An antibody Fv against BolA

The surface this antibody covers combines helices, strands and loops, with greasy side chains lying near charged ones. It belongs to BolA, a DNA-binding transcriptional regulator from Pseudomonadota. Every structure and binding outcome here comes from computation, and nothing has been measured.

The target sequence: MSAADTRPERIRERLIATFSPAVCLVEDESALHAGHAGAASGGGHYRIRLVSNLFEGKNRLNRHRLVYDCLSDLMQQEIHALAIVALAPSEATN

The starting Fv: VH: EVQLLESGPELVRLGASVKVSCKASGYTFSRHSMYWVKQSHGKSLEWIGYINDYVGYISYNQKFKGKATLTVDKSSSTAFMHLNSLTSEDSAVYYCARTAIPSSTGEIDFYWGQGTSVTVSS VL: DIVMTQAAPSVPVTPGESVSISCRSSKSVVIEGGENLLYWFLQRPGQSPQLLIYRASKRASGVPDRFSGSGSGTAFTLRISKVEAEDVGVYYCMQTMGDPLTFGGGTKLDVK

Predicted complex (target, then binder):
Amino acid sequence: MSAADTRPERIRERLIATFSPAVCLVEDESALHAGHAGAASGGGHYRIRLVSNLFEGKNRLNRHRLVYDCLSDLMQQEIHALAIVALAPSEATN
Amino acid sequence: EVQLLESGPELVRLGASVKVSCKASGYTFSRHSMYWVKQSHGKSLEWIGYINDYVGYISYNQKFKGKATLTVDKSSSTAFMHLNSLTSEDSAVYYCARTAIPSSTGEIDFYWGQGTSVTVSS
Amino acid sequence: DIVMTQAAPSVPVTPGESVSISCRSSKSVVIEGGENLLYWFLQRPGQSPQLLIYRASKRASGVPDRFSGSGSGTAFTLRISKVEAEDVGVYYCMQTMGDPLTFGGGTKLDVK
Repeated sequence: MSAADTRPERIRERLIATFSPAVCLVEDESALHAGHAGAASGGGHYRIRLVSNLFEGKNRLNRHRLVYDCLSDLMQQEIHALAIVALAPSEATN
Repeated sequence: EVQLLESGPELVRLGASVKVSCKASGYTFSRHSMYWVKQSHGKSLEWIGYINDYVGYISYNQKFKGKATLTVDKSSSTAFMHLNSLTSEDSAVYYCARTAIPSSTGEIDFYWGQGTSVTVSS
Repeated sequence: DIVMTQAAPSVPVTPGESVSISCRSSKSVVIEGGENLLYWFLQRPGQSPQLLIYRASKRASGVPDRFSGSGSGTAFTLRISKVEAEDVGVYYCMQTMGDPLTFGGGTKLDVK
């Protein structure tokens, strides 16, 4: 099993351990970006959706920074791009 | 495996301060929040607040703002709750608590300290 | 603040019988995907609280399947089938939908 095959779950486990989220969705979007220059480096494209109390009172930039910091070792070679939605529970109602 | 050991019982005078500690052991990497709960004799559990030092987040119940201050010492894996200007209404058992999520299943567990009895006397 | 209400302060029960404990929230605690941010704890006499149910219906590690949770939105039930003597204590619901986090007033299970 290659590193790319386990990468979505490794990302998800890291996010759960850090944010204790009510919602943690990790979607591999790498196939949508195949053939781009960034894809040639071997990194993947991921969409992340998180709902956590720990985002309460933080603006979008701070929330994104926290997610990038959480995944910083993976950002070097395994993650080319992240699309992030990070919400507090009150922001994630129907 | 995860253990939370709180400091021992405190008998303190009206108007004084007290600092309750909660030492965590049984794990090496944790980014989880530490929760603090008050239980007055014969009454319900009441959240004081919680702190997550890794994320830089502290939440206080409005009732306890100015009364309680939450801090963490990472080097000793110890969380602290400081209560100031003590009155008889502050006499209670105080618990620390935290979550631990078993790895890939997402199953949640919740660990509590043994409780610290604080008695305020005149 | 989200107010959590447990209408019954105590419930007597005989070992072997089943019992239900109710909890209502002043605001919905459901988020996307149908997750209810509602938890049940047991505090046995002289002990710290213990988690029984998370996300309204999921049993915590080591909790017997005679404990089950149900409900959605603002109304929730903890059911204990075949009550045992060791189930005596106070049962609390709690929400994490909004800060401050809040507990219900508790329901004492008086096992005869």

H: and L: mark the binder's heavy and light chains, each numbered sequentially, and residues without a prefix are the target's. At the outset, CDR-H2 covers Thr18, Phe19, Leu54 and Leu66, while CDR-L1 meets Ala22, Val23, Arg49, Pro89 and Ala92. Each candidate is built on the best design so far, the parent, and compared with it.

1. For H:G56Y/H:I101M/L:E35W, the predicted change in binding is a large decrease. In the parent, H:Gly56 grazes Lys58, H:Ile101 in CDR-H3 rests on Ile16, and L:Glu35 has no steady partner. Two new aromatic rings may be hard to accommodate, but the candidate has no reliable pose to inspect, and we keep the parent.

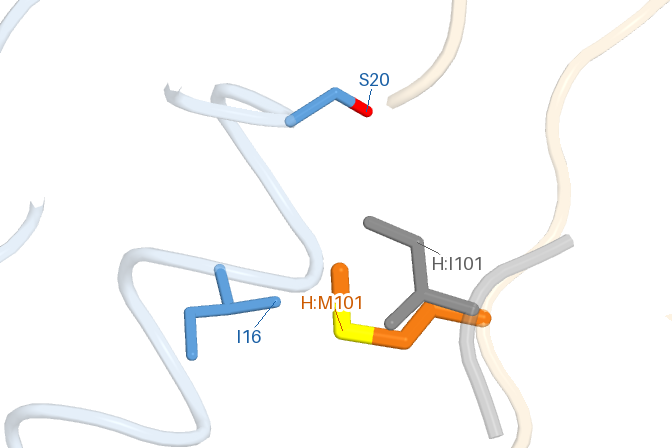
H:I101M laid onto the parent's pose near Ile16 and Ser20, with the old side chain gray, the new one orange and target residues blue. Each close-up shows one of several predicted models, with close polar atoms joined by dashes; only those that persist from model to model count as bonds in the text.

2. In the model, L:E35I renders the binder stickier toward the target. This CDR-L1 position now brushes Ala22 and Val23, a nonpolar spot that plausibly suits isoleucine better than a carboxylate. L:Ile31 gains packing on Ala92, while L:Leu37 and L:Arg55 lose theirs on Ala22. This becomes the parent.

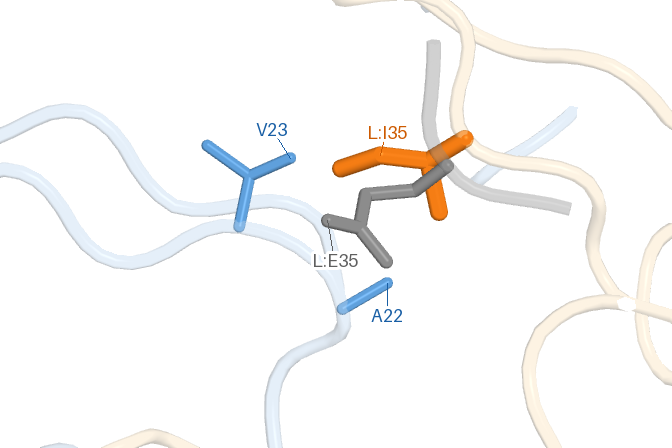
L:E35I beside Ala22 and Val23.

3. With H:S33D/H:Y50S/H:S103K in place, the binder is predicted to bind far more loosely, and no dependable pose emerges. The changes remove the H:Tyr50 ring from Leu54 and put charges where serines skimmed Leu54 and Ile16. Either could be costly beside hydrophobic residues. The parent stays.

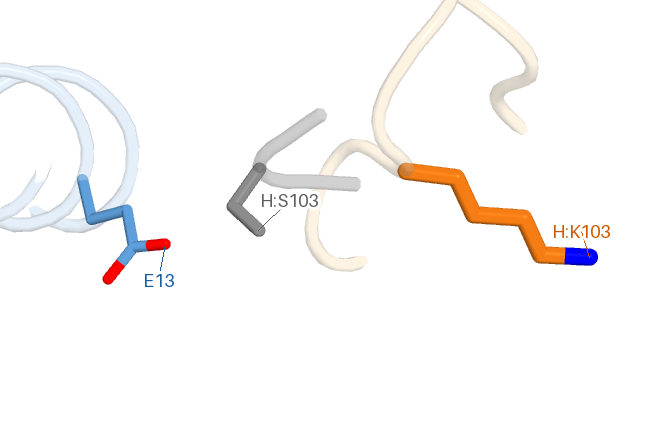
H:S103K laid onto the parent's pose near Glu13.

4. H:Y54F/H:S103P/L:L37G seems to hurt predicted binding badly, leaving the pose uncertain. The ring against Thr18 loses its hydroxyl, proline constrains CDR-H3 near Ile16, and glycine removes the side chain that lay on Pro89. We cannot separate these effects, and none of the changes is carried forward.

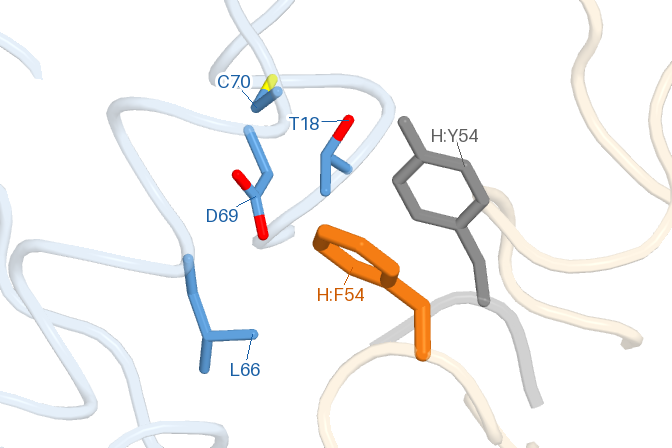
H:Y54F with Thr18, Leu66, Asp69 and Cys70.

5. The computed expectation is that L:I31P/L:E32D/L:L37V greatly weakens binding. In the parent's CDR-L1, L:Ile31 and L:Leu37 share Pro89, while L:Glu32 forms a salt bridge with Arg49 and a backbone hydrogen bond with Ala92. A proline and two shortened side chains could upset that arrangement, though there is no trustworthy pose to check. We keep the parent.

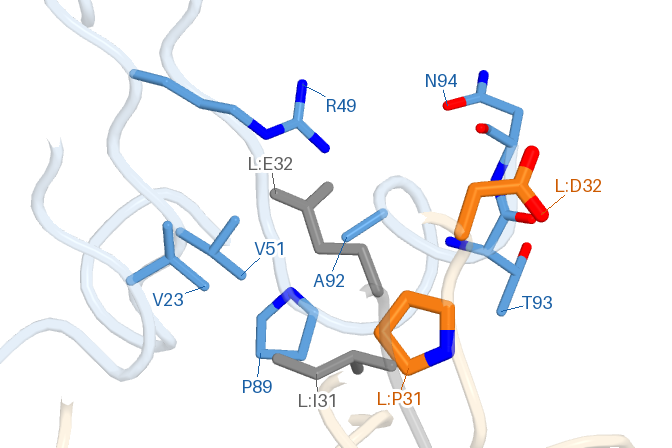
L:E32D and L:I31P with Val23, Arg49, Pro89 and Ala92.

6. In our computational screen, H:Y54F/H:V55L/H:Y57T is predicted to strengthen binding. In CDR-H2, H:Phe54 keeps Thr18 and adds Asp69 and Cys70. H:Leu55 holds Phe19 and Leu66, trading Leu54 for Thr18. H:Thr57 keeps Lys58 and reaches Leu66, giving up the tyrosine's contacts with Leu54 and Glu56. H:Arg31 also gains a hydrogen bond to the Cys70 backbone. The loop may fit the helices better, and all three changes pass together into the new parent.

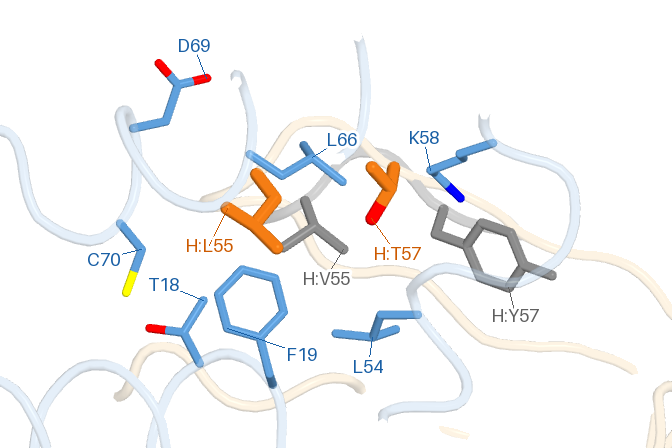
H:V55L and H:Y57T with Thr18, Phe19, Leu54, Lys58 and Leu66.

7. For H:Y50E/H:L55Y/L:L101M, we compute a steep drop in binding, with no credible pose. Glutamate replaces the ring on Leu54, and tyrosine may be too large for the leucine's place among Thr18, Phe19 and Leu66. The third position only skims Asn53 in the parent, which we retain.

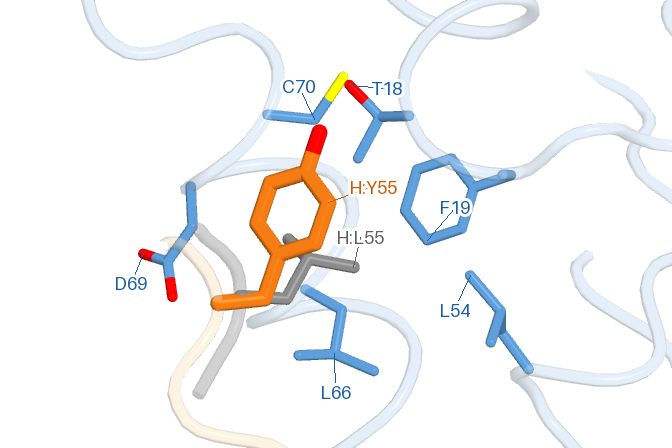
H:L55Y laid onto the parent's pose near Thr18, Phe19 and Leu66.

8. As modelled, H:F54K/H:T57E/L:T96F makes the binder much less sticky. H:Glu57 gains a salt bridge to Lys58, and L:Phe96 preserves the backbone hydrogen bond to Asn53. But H:Lys54 keeps only Cys70 of the ring's partners, and H:Arg31 loses its hydrogen bonds to Thr18 and Cys70. Those losses may outweigh the new charge pair. The parent stands.

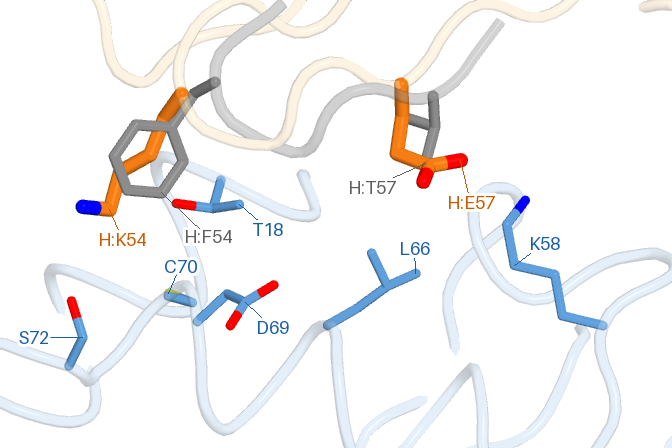
H:F54K and H:T57E with Thr18, Lys58, Leu66, Asp69 and Cys70.

9. Carrying L:D99N, the binder is predicted to bind about as before. This CDR-L3 residue lies against Glu56 as either aspartate or asparagine. We might expect neutralizing an acid beside another acid to help, but that alone apparently does little. We keep the aspartate.

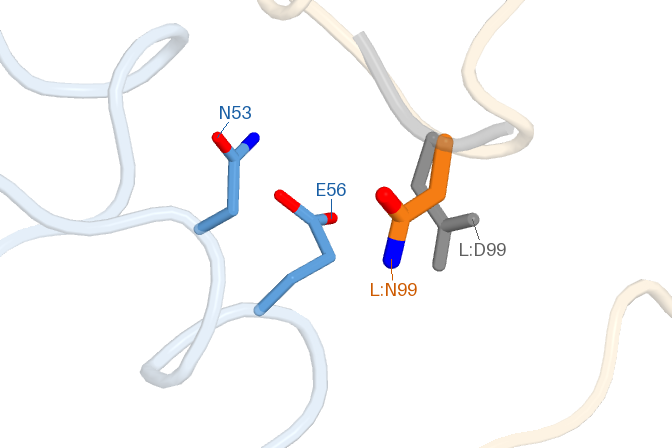
L:D99N beside Asn53 and Glu56.

10. H:T57F/L:E32D/L:D99T appears to hurt predicted binding. H:Phe57 adds Leu54, and L:Thr99 hydrogen-bonds to Glu56. The shorter L:Asp32 retains the Arg49 salt bridge and the Ala92 backbone bond, but leaves Val23 for Ala92, Thr93 and Asn94. H:Arg31 loses its bond to Thr18. With so much gained, the contacts do not readily explain the decline. The parent remains.

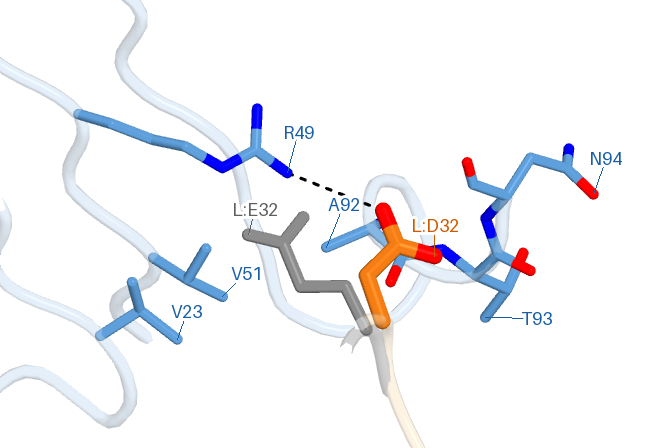
L:E32D with Val23, Arg49, Ala92, Thr93 and Asn94.

11. The calculation suggests that H:F54V/H:L55K/L:I31L weakens binding severely, and it yields no convincing pose. Valine lacks the ring's reach toward Cys70, lysine brings charge to Phe19 and Leu66, and leucine alters the branching against Pro89 and Ala92. Burying that charge is one plausible cost. We stay with the parent.

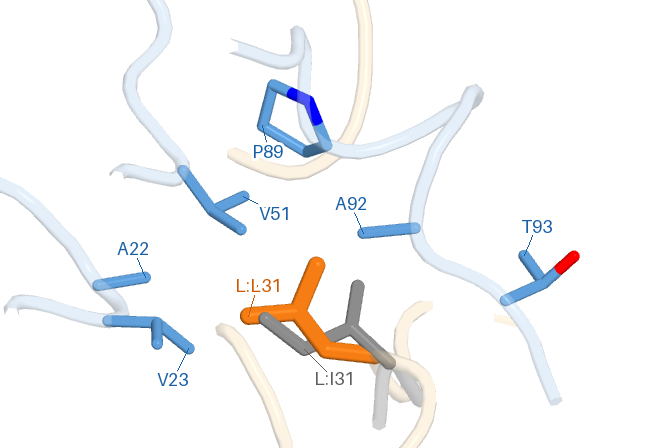
L:I31L laid onto the parent's pose near Val23, Pro89 and Ala92.

12. In the screen, H:L55I/H:T57V/L:V30F is predicted to leave binding essentially unchanged. H:Ile55 and H:Val57 keep their predecessors' partners, suggesting that similarly sized substitutes fit here, and L:Phe30 still only grazes Thr93. H:Phe54 loses Thr18 and Cys70, while H:Arg31 and H:Asn52 gain packing. The parent is retained.

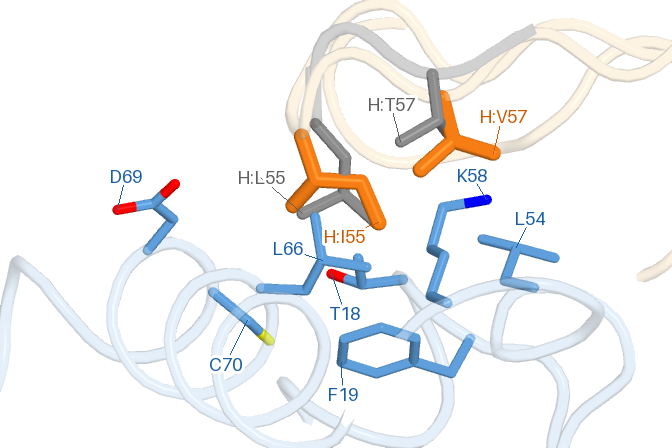
H:L55I and H:T57V with Thr18, Phe19, Lys58 and Leu66.

13. For H:N52R, the predicted effect on binding is a large loss, and the pose becomes unreliable. Here a single change is responsible. In the parent, this CDR-H2 asparagine hydrogen-bonds to the backbone of Thr18, and a long, charged arginine probably cannot fit the same space. The asparagine stays.

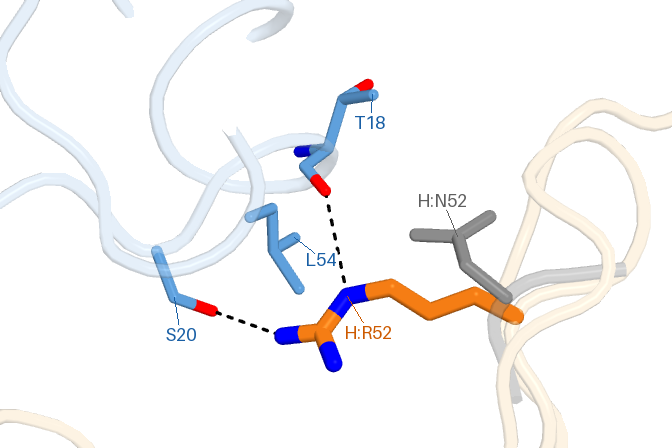
H:N52R with Thr18, Ser20 and Leu54.

14. In the model, H:R31G/H:F54Y/L:E32P leaves the binder far less sticky, without a settled pose. Glycine cannot supply the CDR-H1 arginine's bonds to Thr18 and Cys70, and proline has neither a charge for Arg49 nor a backbone NH. Tyrosine merely restores the starting residue, so I suspect the other two. We keep the parent.

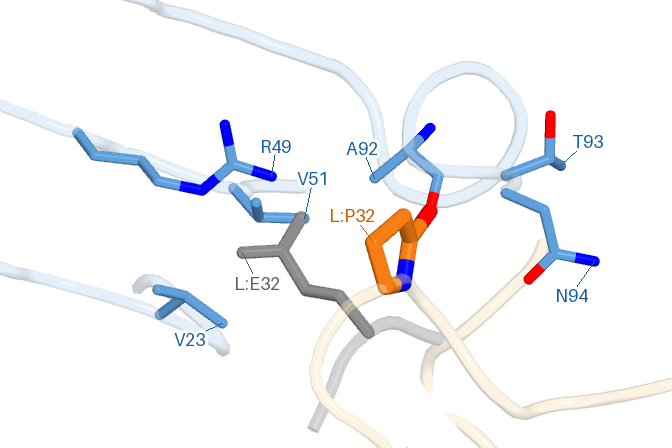
L:E32P with Val23, Arg49 and Ala92.

15. With H:R31W/L:I31M/L:L101V, the binder is expected to hold the target much more loosely. H:Trp31 packs on Arg14 and Ala17 and removes a like-charge pairing with Arg14, but forfeits both hydrogen bonds. L:Met31 keeps Ala92 and leaves Pro89 for Val23 and Val51, while L:Val101 still skims Asn53. The lost bonds and Pro89 contact are plausible causes. The parent stands.

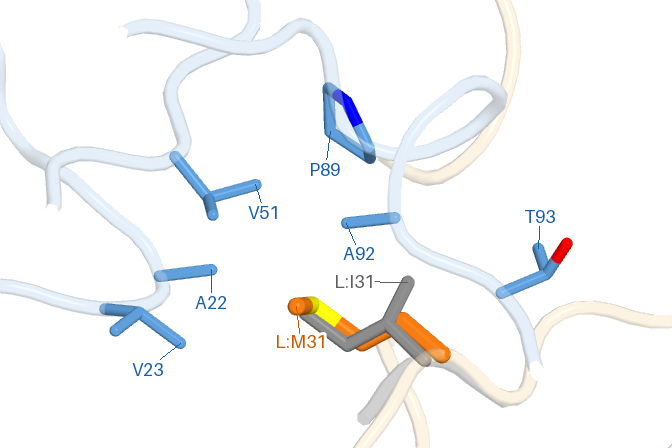
L:I31M with Val23, Val51, Pro89 and Ala92.

16. H:G106D seems to matter little for predicted binding. Neither glycine nor aspartate at this CDR-H3 position steadily touches the target. L:Arg55 picks up packing on Ala22 and a bond to the Pro21 backbone, with no evident benefit, so the glycine stays.

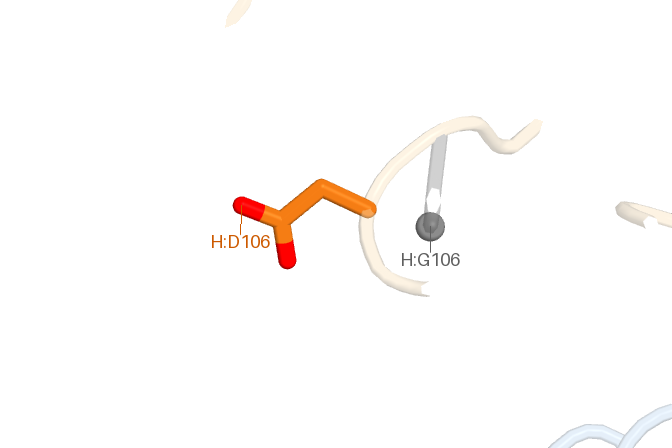
H:G106D, with no target residue close enough to draw.

17. The computed expectation is that L:D99L strengthens binding. Leucine keeps the contact with Glu56 and adds Asn53, while H:Arg31 gains packing on Arg14 and L:Leu37 regains Ala22. Since asparagine made little difference here, the benefit probably comes from nonpolar packing more than from removing the charge. This change is kept.

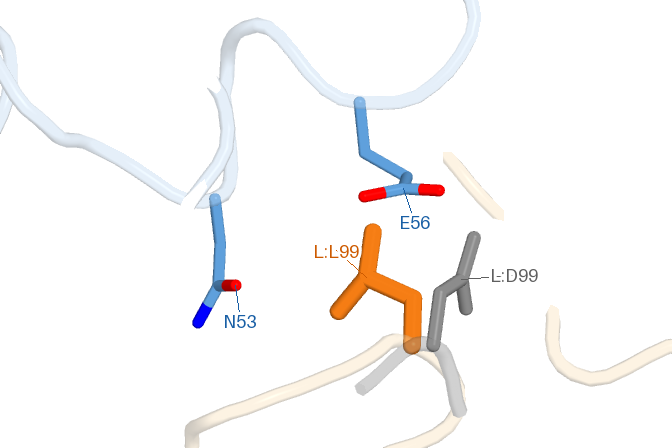
L:D99L beside Asn53 and Glu56.

That candidate is the best overall. It carries H:Y54F/H:V55L/H:Y57T/L:E35I/L:D99L, has a confidently modelled interface, and is predicted to bind far better than the starting Fv.

Its sequence: VH: EVQLLESGPELVRLGASVKVSCKASGYTFSRHSMYWVKQSHGKSLEWIGYINDFLGTISYNQKFKGKATLTVDKSSSTAFMHLNSLTSEDSAVYYCARTAIPSSTGEIDFYWGQGTSVTVSS VL: DIVMTQAAPSVPVTPGESVSISCRSSKSVVIEGGINLLYWFLQRPGQSPQLLIYRASKRASGVPDRFSGSGSGTAFTLRISKVEAEDVGVYYCMQTMGLPLTFGGGTKLDVK

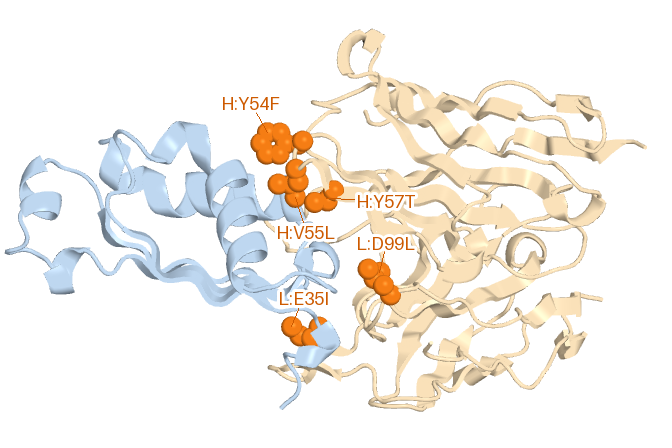
The final complex, with the target pale blue, the binder pale orange and side chains that differ from the start as orange spheres.

So what does BolA want from a binder? In the heavy chain, the predictions favor a phenylalanine at H:54 against Thr18 and Cys70, a branched aliphatic residue at H:55 against Phe19 and Leu66, and a compact threonine or valine at H:57. They favor keeping H:Tyr50 on Leu54, H:Ile101 on Ile16, and the hydrogen bonds of H:Arg31 and H:Asn52.

In the light chain, they favor L:Glu32 paired with Arg49, L:Ile31 and L:Leu37 on Pro89, and aliphatic residues at L:35 and L:99, the two individually tested gains. They disfavor arginine at H:52 most directly. Less certainly, since these changes come in groups, they argue against charges on the hydrophobic patches, proline or glycine at the CDR-L1 contacts, and giving up established hydrogen bonds for extra contacts elsewhere.